# Editing a nanobody against a helix-turn-helix domain from Myroides odoratus

The starting design was a 121-residue nanobody, modelled with all three of its binding loops (CDRs) and part of its framework against a helix-turn-helix domain from Myroides odoratus. All structures and outcomes here were computed rather than measured, so even a believable effect on binding remains a prediction.

Target sequence: MSIAYEINDRFAESVDHLIKTKKVQSREELSRELGIEPNTLADFISRRTNVGIDVVLKLCDSFGISIEYQLQGKGKMFLDKR

Starting design: QVQLVESGGGSVQAGGSLRLSCAASGVTFSDSTVGWFRQAPGKQREFVAAITSALDDIYYADSVKGRFTITRDNAKNTMYLQMDSLKPEDTAVYYCNARYVDEDDYLHSYWGQGTQVTVSS

The predicted pose of the binder on its target:
């Protein structure tokens, strides 16, 4: 069992959803927002490398995504809108 | 209601090929992230391949890259996994997966029942 695989799964799901709903226009834009290279982002999505907690927290902070959802898979993907 | 039905599994010699299919009802694959996962005996379920819903980007696990090809036929609401140059290490139950985020921001993840792939030396 790999908790890191489950976190990468939810991270990848959120990346896809952010692009689908136009919160970002591309993977390149998302990479810039997260402060990572596009190839690093692709590695997380393909589960080649484990996404680190710093990147997960940046994703959650930047887009209002629940940390409980990302780390534990519980609740809604997004926090209540404010 | 959502149903995912895999087919195309079986036994094959190393170096051979198989093509898996996943037909869906109750969910539109073009609106979902769709993919394949596999589980070998005594191991955790692992990612194989996916087509994202947003840009139709395709991702593969390193262990299958260059040997497996995921495709989707929107007209048939069906996704495929072409598996070439099969190795004994590819022996597993293969699962079709579709993911959908609803209007309340809950993720729904749907799984097929799995199809066995066995690769003999």
């Amino acid at each position: 069992m790999s908790i890191a695989y489950e976190i990468n799964d939810r991270f990848a799901e959120s990346v896809d959803h952010l692009i689908k709903t136009k919160k970002v226009q591309s993977r390149e834009e998302l990479s810039r927002e997260l402060g990572i290279e596009p190839n690093t982002l692709a590695d997380f999505i393909s589960r080649r490398t484990n996404v680190g907690i710093d990147v997960v927290l940046k994703l959650c902070d930047s887009f209002g995504i629940s940390i409980e959802y990302q780390l534990q898979g519980k609740g809604k993907m997004f926090l209540d809108k404010r | 209601q959502v149903q995912l039905v895999e087919s195309g599994g079986g036994s094959v010699q190393a170096g051979g090929s198989l093509r898996l299919s996943c037909a869906a009802s109750g969910v539109t694959f073009s609106d979902s992230t769709v993919g394949w996962f596999r589980q070998a005996p005594g191991k955790q379920r692992e990612f194989v391949a996916a087509i994202t819903s947003a840009l139709d980007d395709i991702y593969y696990a390193d262990s299958v890259k260059g040997r497996f090809t995921i495709t989707r036929d929107n007209a048939k609401n069906t996704m495929y996994l072409q598996m070439d140059s099969l190795k004994p290490e590819d022996t597993a139950v293969y699962y079709c997966n579709a993911r959908y985020v609803d209007e309340d921001d809950y993720l729904h993840s749907y799984w097929g029942q799995g199809t066995q792939v066995t690769v003999s030396s």

Residues are numbered sequentially along each chain, not by an antibody scheme. CDR1 and CDR2 lay against the target's helices around Asp16, Ile19, Lys20, Arg27 and Ile45. CDR3 ran from the target's Asp9, Glu13 and His17 to its loop at Gly75 to Phe78, while the framework touched the target's Met1 and Ser46 to Arg48.

Each design was made from, and compared with, the best one so far, called the parent.

## 1. V101L

V101L, in CDR3, was expected to hurt binding. The binder's Val101 had packed against the target's His17, but with leucine the complex could not be placed reliably, so there were no new contacts to explain the loss. The starting design remained the parent.

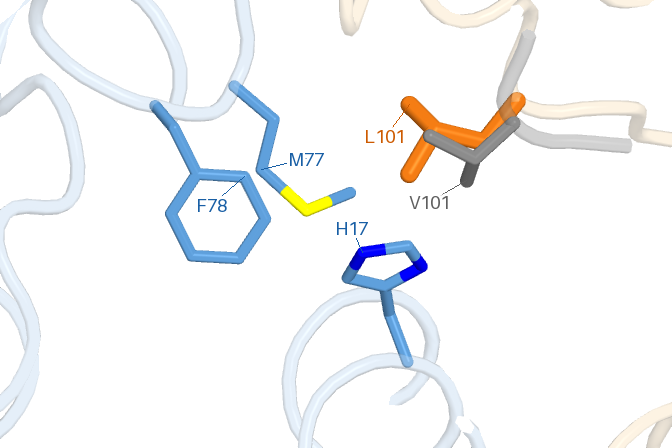
V101L near the target's His17, Met77 and Phe78, with the old side chain in gray, the new one in orange and target residues in blue. Throughout, dashed lines are the polar contacts of just the one model drawn; the text follows the consensus of the predictions, so the two can differ.

## 2. V101L + D105G

Together, V101L + D105G were expected to leave binding about unchanged. This time the binder's Leu101 settled against the target's His17 and Met77. Gly105 lost the packing that aspartate had made on the target's Phe78 but kept the hydrogen bond to Met77, which joins two backbones and needs no side chain. Gains and losses may have cancelled, and neither edit was kept.

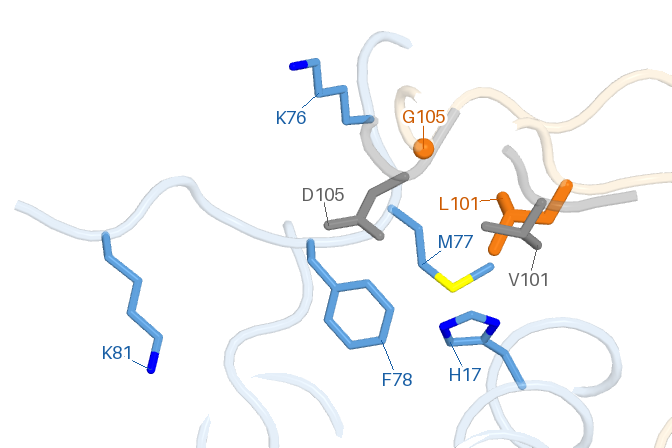
D105G and V101L near the target's His17, Met77 and Phe78.

## 3. T33N + Y59I

T33N + Y59I was expected to help. In CDR1, Thr33 had hydrogen-bonded to the target's Asp16, and the longer Asn33 reached Glu13 as well. In CDR2, Ile59 gave up tyrosine's contacts with the target's Arg27 but still packed on Ile45 and Ser46, a plausible home for a compact hydrophobic side chain. The binder's Val101 also gained contact with the target's Met77, while its Ser53 lost a backbone hydrogen bond to Asp16. The credit could not be divided, and both edits entered the parent.

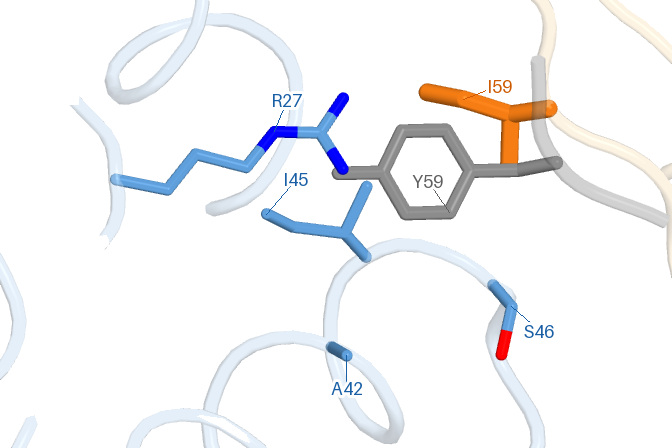
Y59I beside the target's Arg27, Ile45 and Ser46.

## 4. I58T + D105H

The pair I58T + D105H was also expected to help. Neither residue at CDR2 position 58 touched the target steadily. His105, like aspartate, bonded to the backbone of the target's Met77 and packed on Phe78, though its ring may suit that aromatic neighbour better than a carboxylate does. The binder's Ser53 regained its backbone bond to the target's Asp16, and Asn33 lost its bond there. Either edit could have been responsible, and both were carried forward.

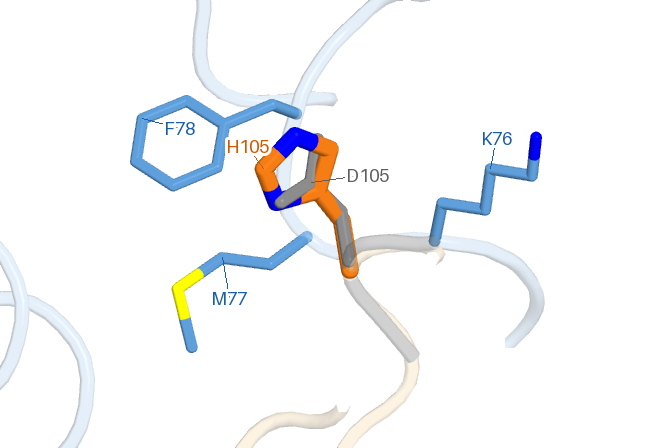
D105H beside the target's Lys76, Met77 and Phe78.

## 5. A54D + V101L

A54D + V101L was expected to hurt badly, and the parent stayed. No dependable pose emerged. In the parent, CDR2's Ala54 nestled among the target's Asp16, Ile19 and Lys20, with its backbone bonded to Asp16. A larger, negative side chain could crowd that spot and repel Asp16, although V101L had already unsettled the model on its own.

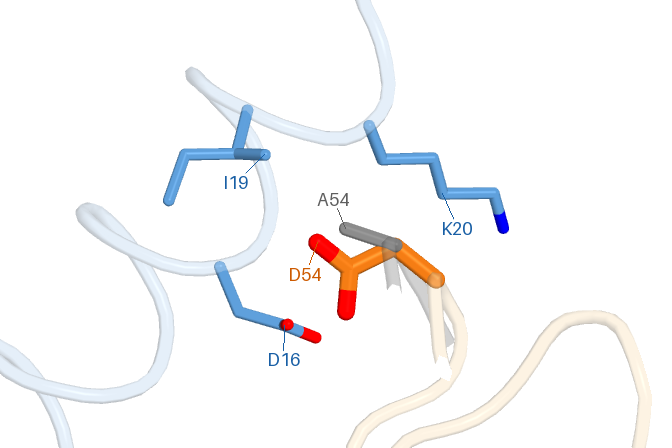
A54D among the target's Asp16, Ile19 and Lys20.

## 6. N33T + H105D

Restoring two original residues with N33T + H105D was expected to hurt. The binder's Thr33 bonded to the target's Glu13 and Asp16, and Asp105 made the same contacts as histidine, while Val101 lost touch with the target's Met77. The contacts explained little, but the result suggested that Asn33, His105 or both were contributing. The parent kept them.

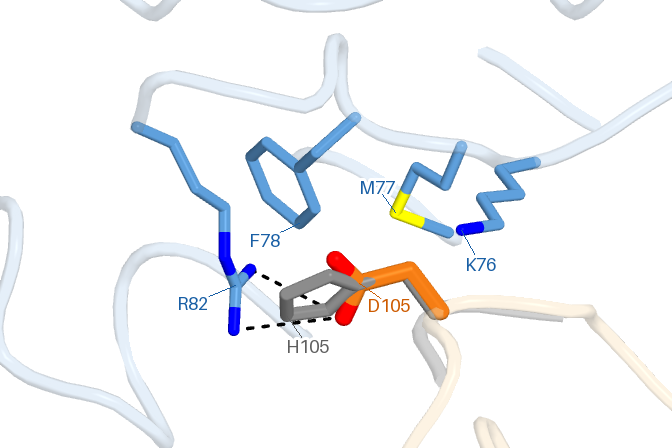
H105D near the target's Lys76, Met77, Phe78 and Arg82.

## 7. S53N + Y106F

A large loss of binding was expected from S53N + Y106F. CDR2's Ser53 had held the target's Asp16 through both backbone and side chain, whereas Asn53 merely packed on Lys20. The binder's Asp31 also lost its backbone bond to that lysine. In CDR3, Phe106 lay on the target's Gly75 and Lys76 just as tyrosine had. Position 53 was therefore the likelier cause, though it was not tested alone, and both edits were dropped.

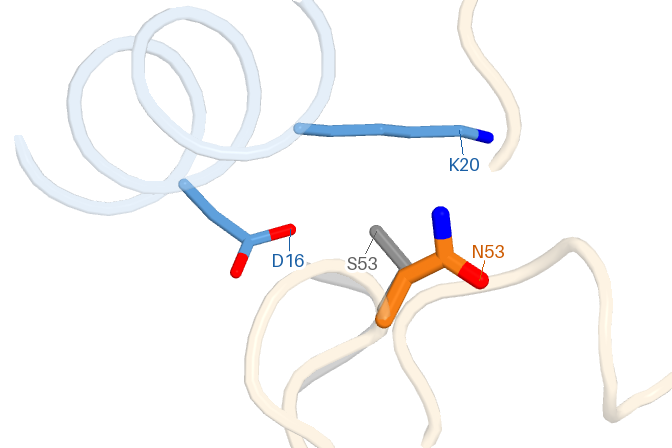
S53N beside the target's Asp16 and Lys20.

## 8. D57S + H108L

D57S + H108L was expected to hurt, leaving the parent in place. CDR2's Asp57 had formed a salt bridge with the target's Arg27, and serine offered only a hydrogen bond, without the attraction of opposite charges. CDR3 position 108 had no lasting target contact before or after. The binder's Asn33 and Thr52 gained contacts around the target's Asp16, but Ser53 lost its backbone bond there.

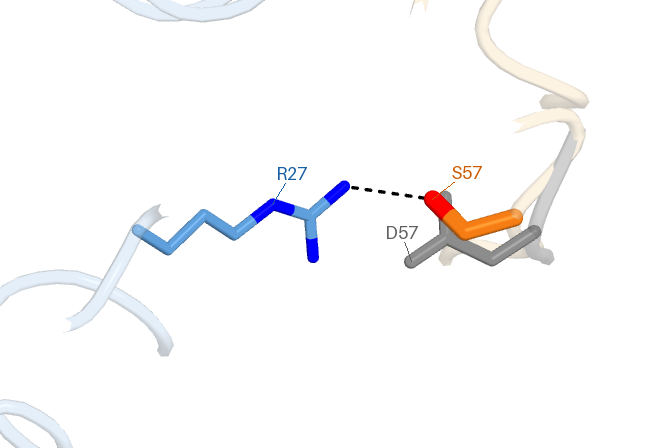
D57S opposite the target's Arg27.

## 9. V34I

The single edit V34I was expected to help, and it joined the parent. Neither valine nor isoleucine at this CDR1 position touched the target steadily, so the contacts did not explain the gain. This side chain usually points into a nanobody's core, where a little extra bulk might steady the loop.

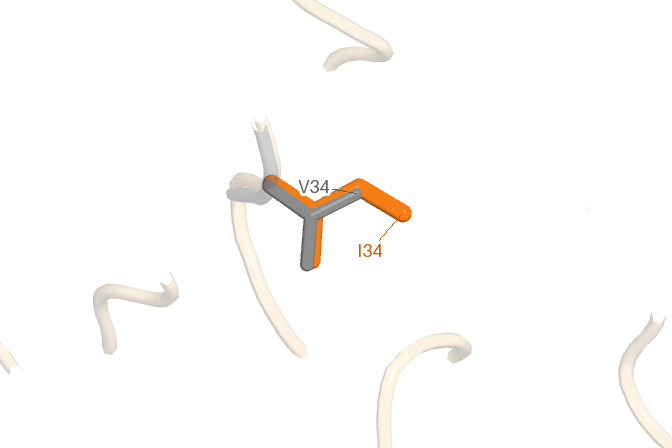
V34I, with no target residue close enough to be drawn.

## 10. D57S

On its own, D57S was expected to hurt severely and was discarded. The salt bridge to the target's Arg27 disappeared, and the binder's Ser57 hardly reached the arginine. Its Asn33 gained contacts with the target's Glu13 and Asp16, while Arg99 lost its packing on Glu13. With no accompanying edit, this was good evidence that the model favored a negative charge facing Arg27.

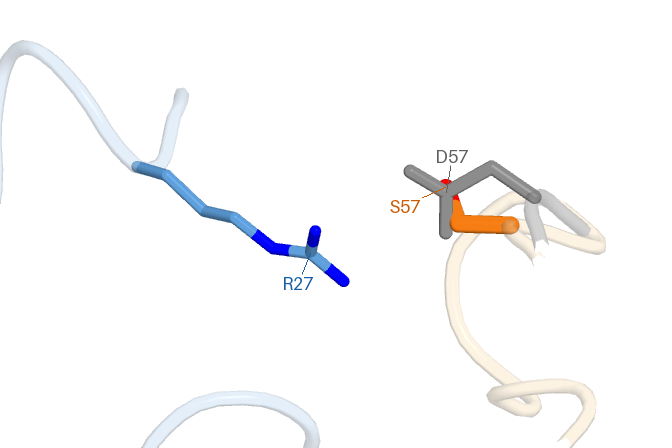
D57S beside the target's Arg27.

## 11. D56G + V101L

D56G + V101L was expected to hurt greatly, so the parent was unchanged. CDR2 position 56 made no steady target contact as either residue, and Leu101 packed on the target's His17 and Met77 as valine had. However, the binder's Asp31 and Ser53 lost their backbone bonds to the target's Lys20 and Asp16, despite added contacts from Asn33. Glycine may have loosened CDR2.

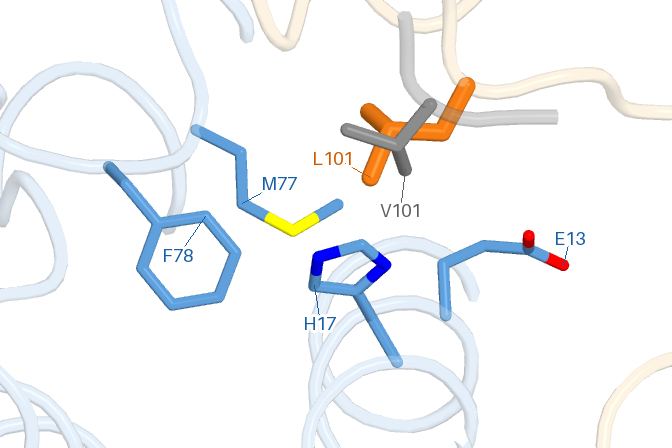
V101L near the target's Glu13, His17, Met77 and Phe78.

## 12. L55D + V101L

With L55D + V101L, binding was expected to suffer, and neither edit was kept. CDR2's Leu55 had packed on the target's Ile19. Aspartate gave up that hydrophobic contact and put a negative charge near the target's Asp16, plausibly a double penalty. Leu101 extended its packing to the target's Phe78, so a wider contact at one site did not guarantee a better design.

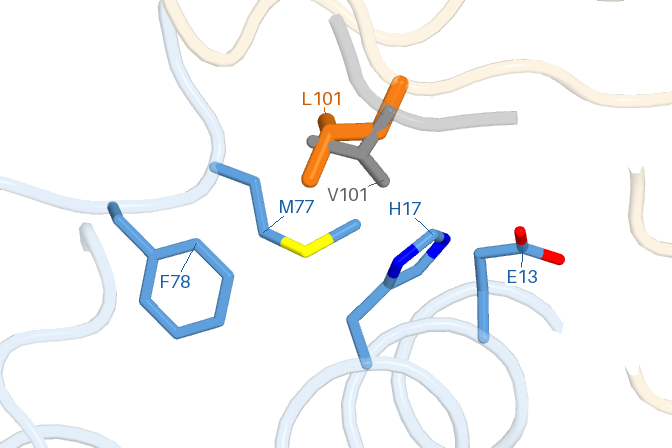
V101L beside the target's Glu13, His17, Met77 and Phe78.

## 13. D56G

D56G alone was expected to hurt badly and was set aside. Position 56 again had no steady target contact, yet the binder's Ser53 stopped packing on the target's Lys20, and its Arg99 switched salt-bridge partners from Asp9 to Glu13. The edit was thus enough for a large loss without V101L. Aspartate may help shape CDR2 in a way that flexible glycine cannot.

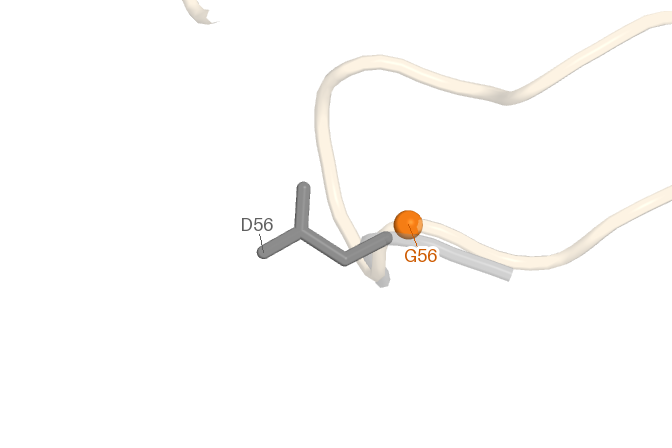
D56G, with no target residue near enough to be drawn.

## 14. Y100V

Y100V, in CDR3, was expected to hurt, and the parent kept its tyrosine. Neither side chain stayed in touch with the target, and the neighbouring Arg99 actually gained a salt bridge to the target's Glu13. The contacts did not account for the loss, but the aromatic ring may support the loop from within the binder.

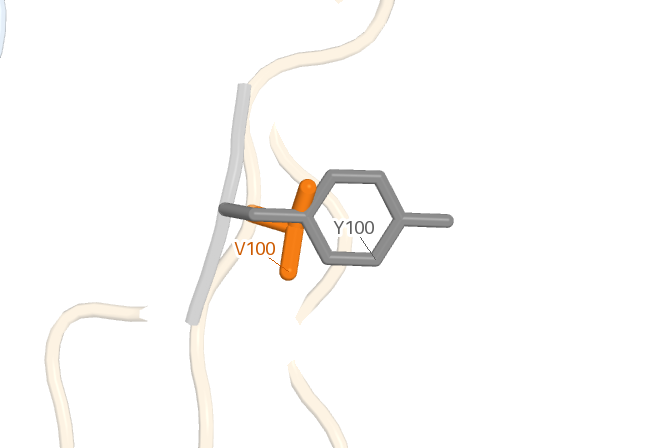
Y100V, with no target residue close enough to be shown.

## 15. I59D

The edit I59D was expected to hurt heavily and was not adopted. The binder's Asp59 gained a salt bridge to the target's Arg27 and still touched Ile45, but lost isoleucine's packing on Ser46. Its Phe37 and Ala54 also lost packing on the target's Met1 and Asp16, respectively, while Asn33 gained contacts. Removing water from a carboxylate beside the hydrophobic Ile45 probably cost more than the salt bridge returned, especially with Asp57 already pairing with Arg27.

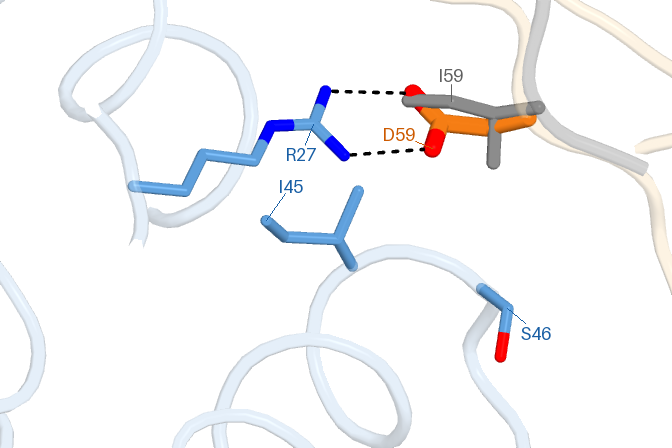
I59D beside the target's Arg27, Ile45 and Ser46.

## 16. S53Q + H105W

S53Q + H105W was expected to hurt, and the parent stood. The binder's Gln53 kept the backbone bond to the target's Asp16, but its side chain bonded to Lys20 instead. Trp105 kept histidine's contacts and added packing on the target's His17 and Lys81. Meanwhile, the binder's Asp31 lost its bond to Lys20 and Phe37 left the target's Met1. As in design 7, a longer residue at 53 had forfeited serine's side-chain bond to Asp16, though tryptophan's share in the outcome was unknown.

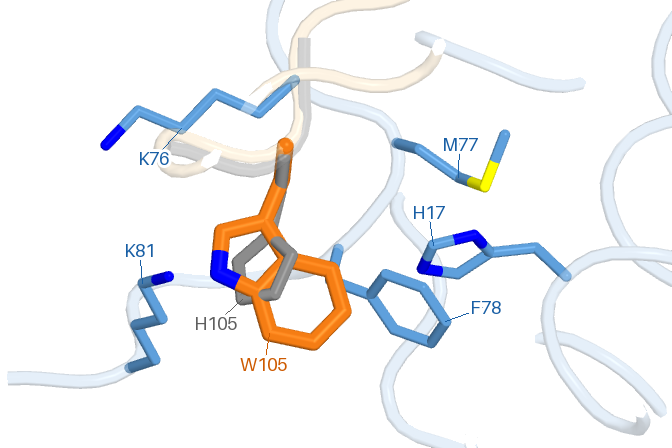
H105W near the target's His17, Met77, Phe78 and Lys81.

## 17. Y100V + S109V

The CDR3 edits Y100V + S109V were expected to hurt and were both dropped. Neither position touched the target steadily before or after, but the binder's Val101 lost its packing on the target's Met77, hinting at a shifted loop. Y100V alone had given a similar outcome, so S109V offered no evident rescue.

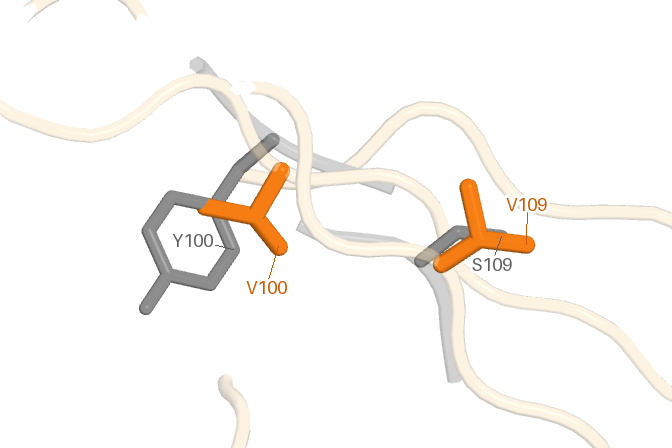
Y100V and S109V, with no target residue close enough to be drawn.

## 18. D57S + S109V

Finally, D57S + S109V was expected to hurt greatly, and the parent was retained. The binder's Ser57 managed a hydrogen bond to the target's Arg27 in place of the salt bridge, and position 109 still had no steady target contact. New packing on the target's Tyr5, Asp9 and Asp16 did not compensate. Every design with Ser57 had fared worse, whether or not the serine bonded to Arg27.

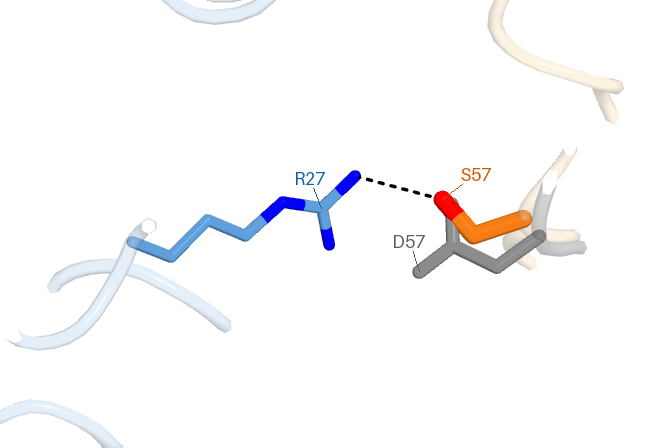
D57S facing the target's Arg27.

## What this target wants from a binder

The best design overall was design 9, carrying T33N + V34I + I58T + Y59I + D105H. It was expected to bind far better than the starting design, and its interface was modelled with confidence.

Final design: QVQLVESGGGSVQAGGSLRLSCAASGVTFSDSNIGWFRQAPGKQREFVAAITSALDDTIYADSVKGRFTITRDNAKNTMYLQMDSLKPEDTAVYYCNARYVDEDHYLHSYWGQGTQVTVSS

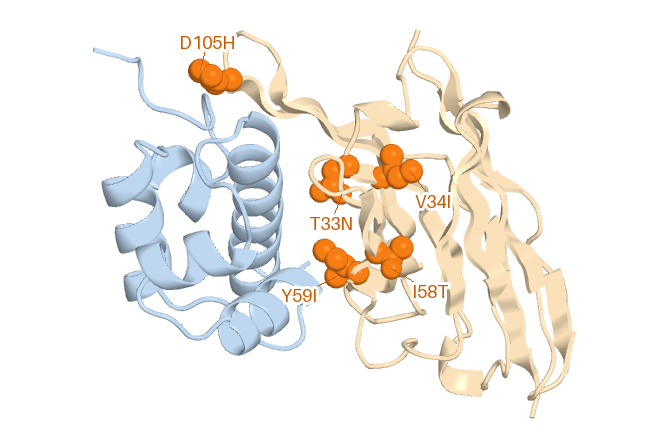
The final complex, with the target in pale blue, the binder in pale orange and side chains that differ from the start as orange spheres.

The predictions favored a closely fitted CDR2. That meant small residues, Ser53 and Ala54, against the target's Asp16, a negative Asp57 facing its Arg27, and hydrophobic Leu55 and Ile59 on its Ile19 and Ile45, respectively. Of these, the preferences at 57 and 59 were supported by single edits.

Elsewhere, the favored design bonded Asn33 to the target's Glu13 and paired Arg99 and Asp62 with its Asp9 and Arg48, respectively. In CDR3, Val101 packed on the target's His17 and Met77, His105 bonded to the Met77 backbone and lay against Phe78, and Tyr106 and Leu107 added packing. The models also preferred Ile34, Asp56 and Tyr100, which made no steady target contact and may support the loops.

The predictions argued against removing the charge at binder position 57, placing aspartate at 59, or putting glycine at 56 or valine at 100. Leucine at 101 never featured in an improvement. Less certainly, because they came only in paired edits, longer side chains at 53 and acidic ones at 54 or 55, near the target's Asp16, were also disfavored.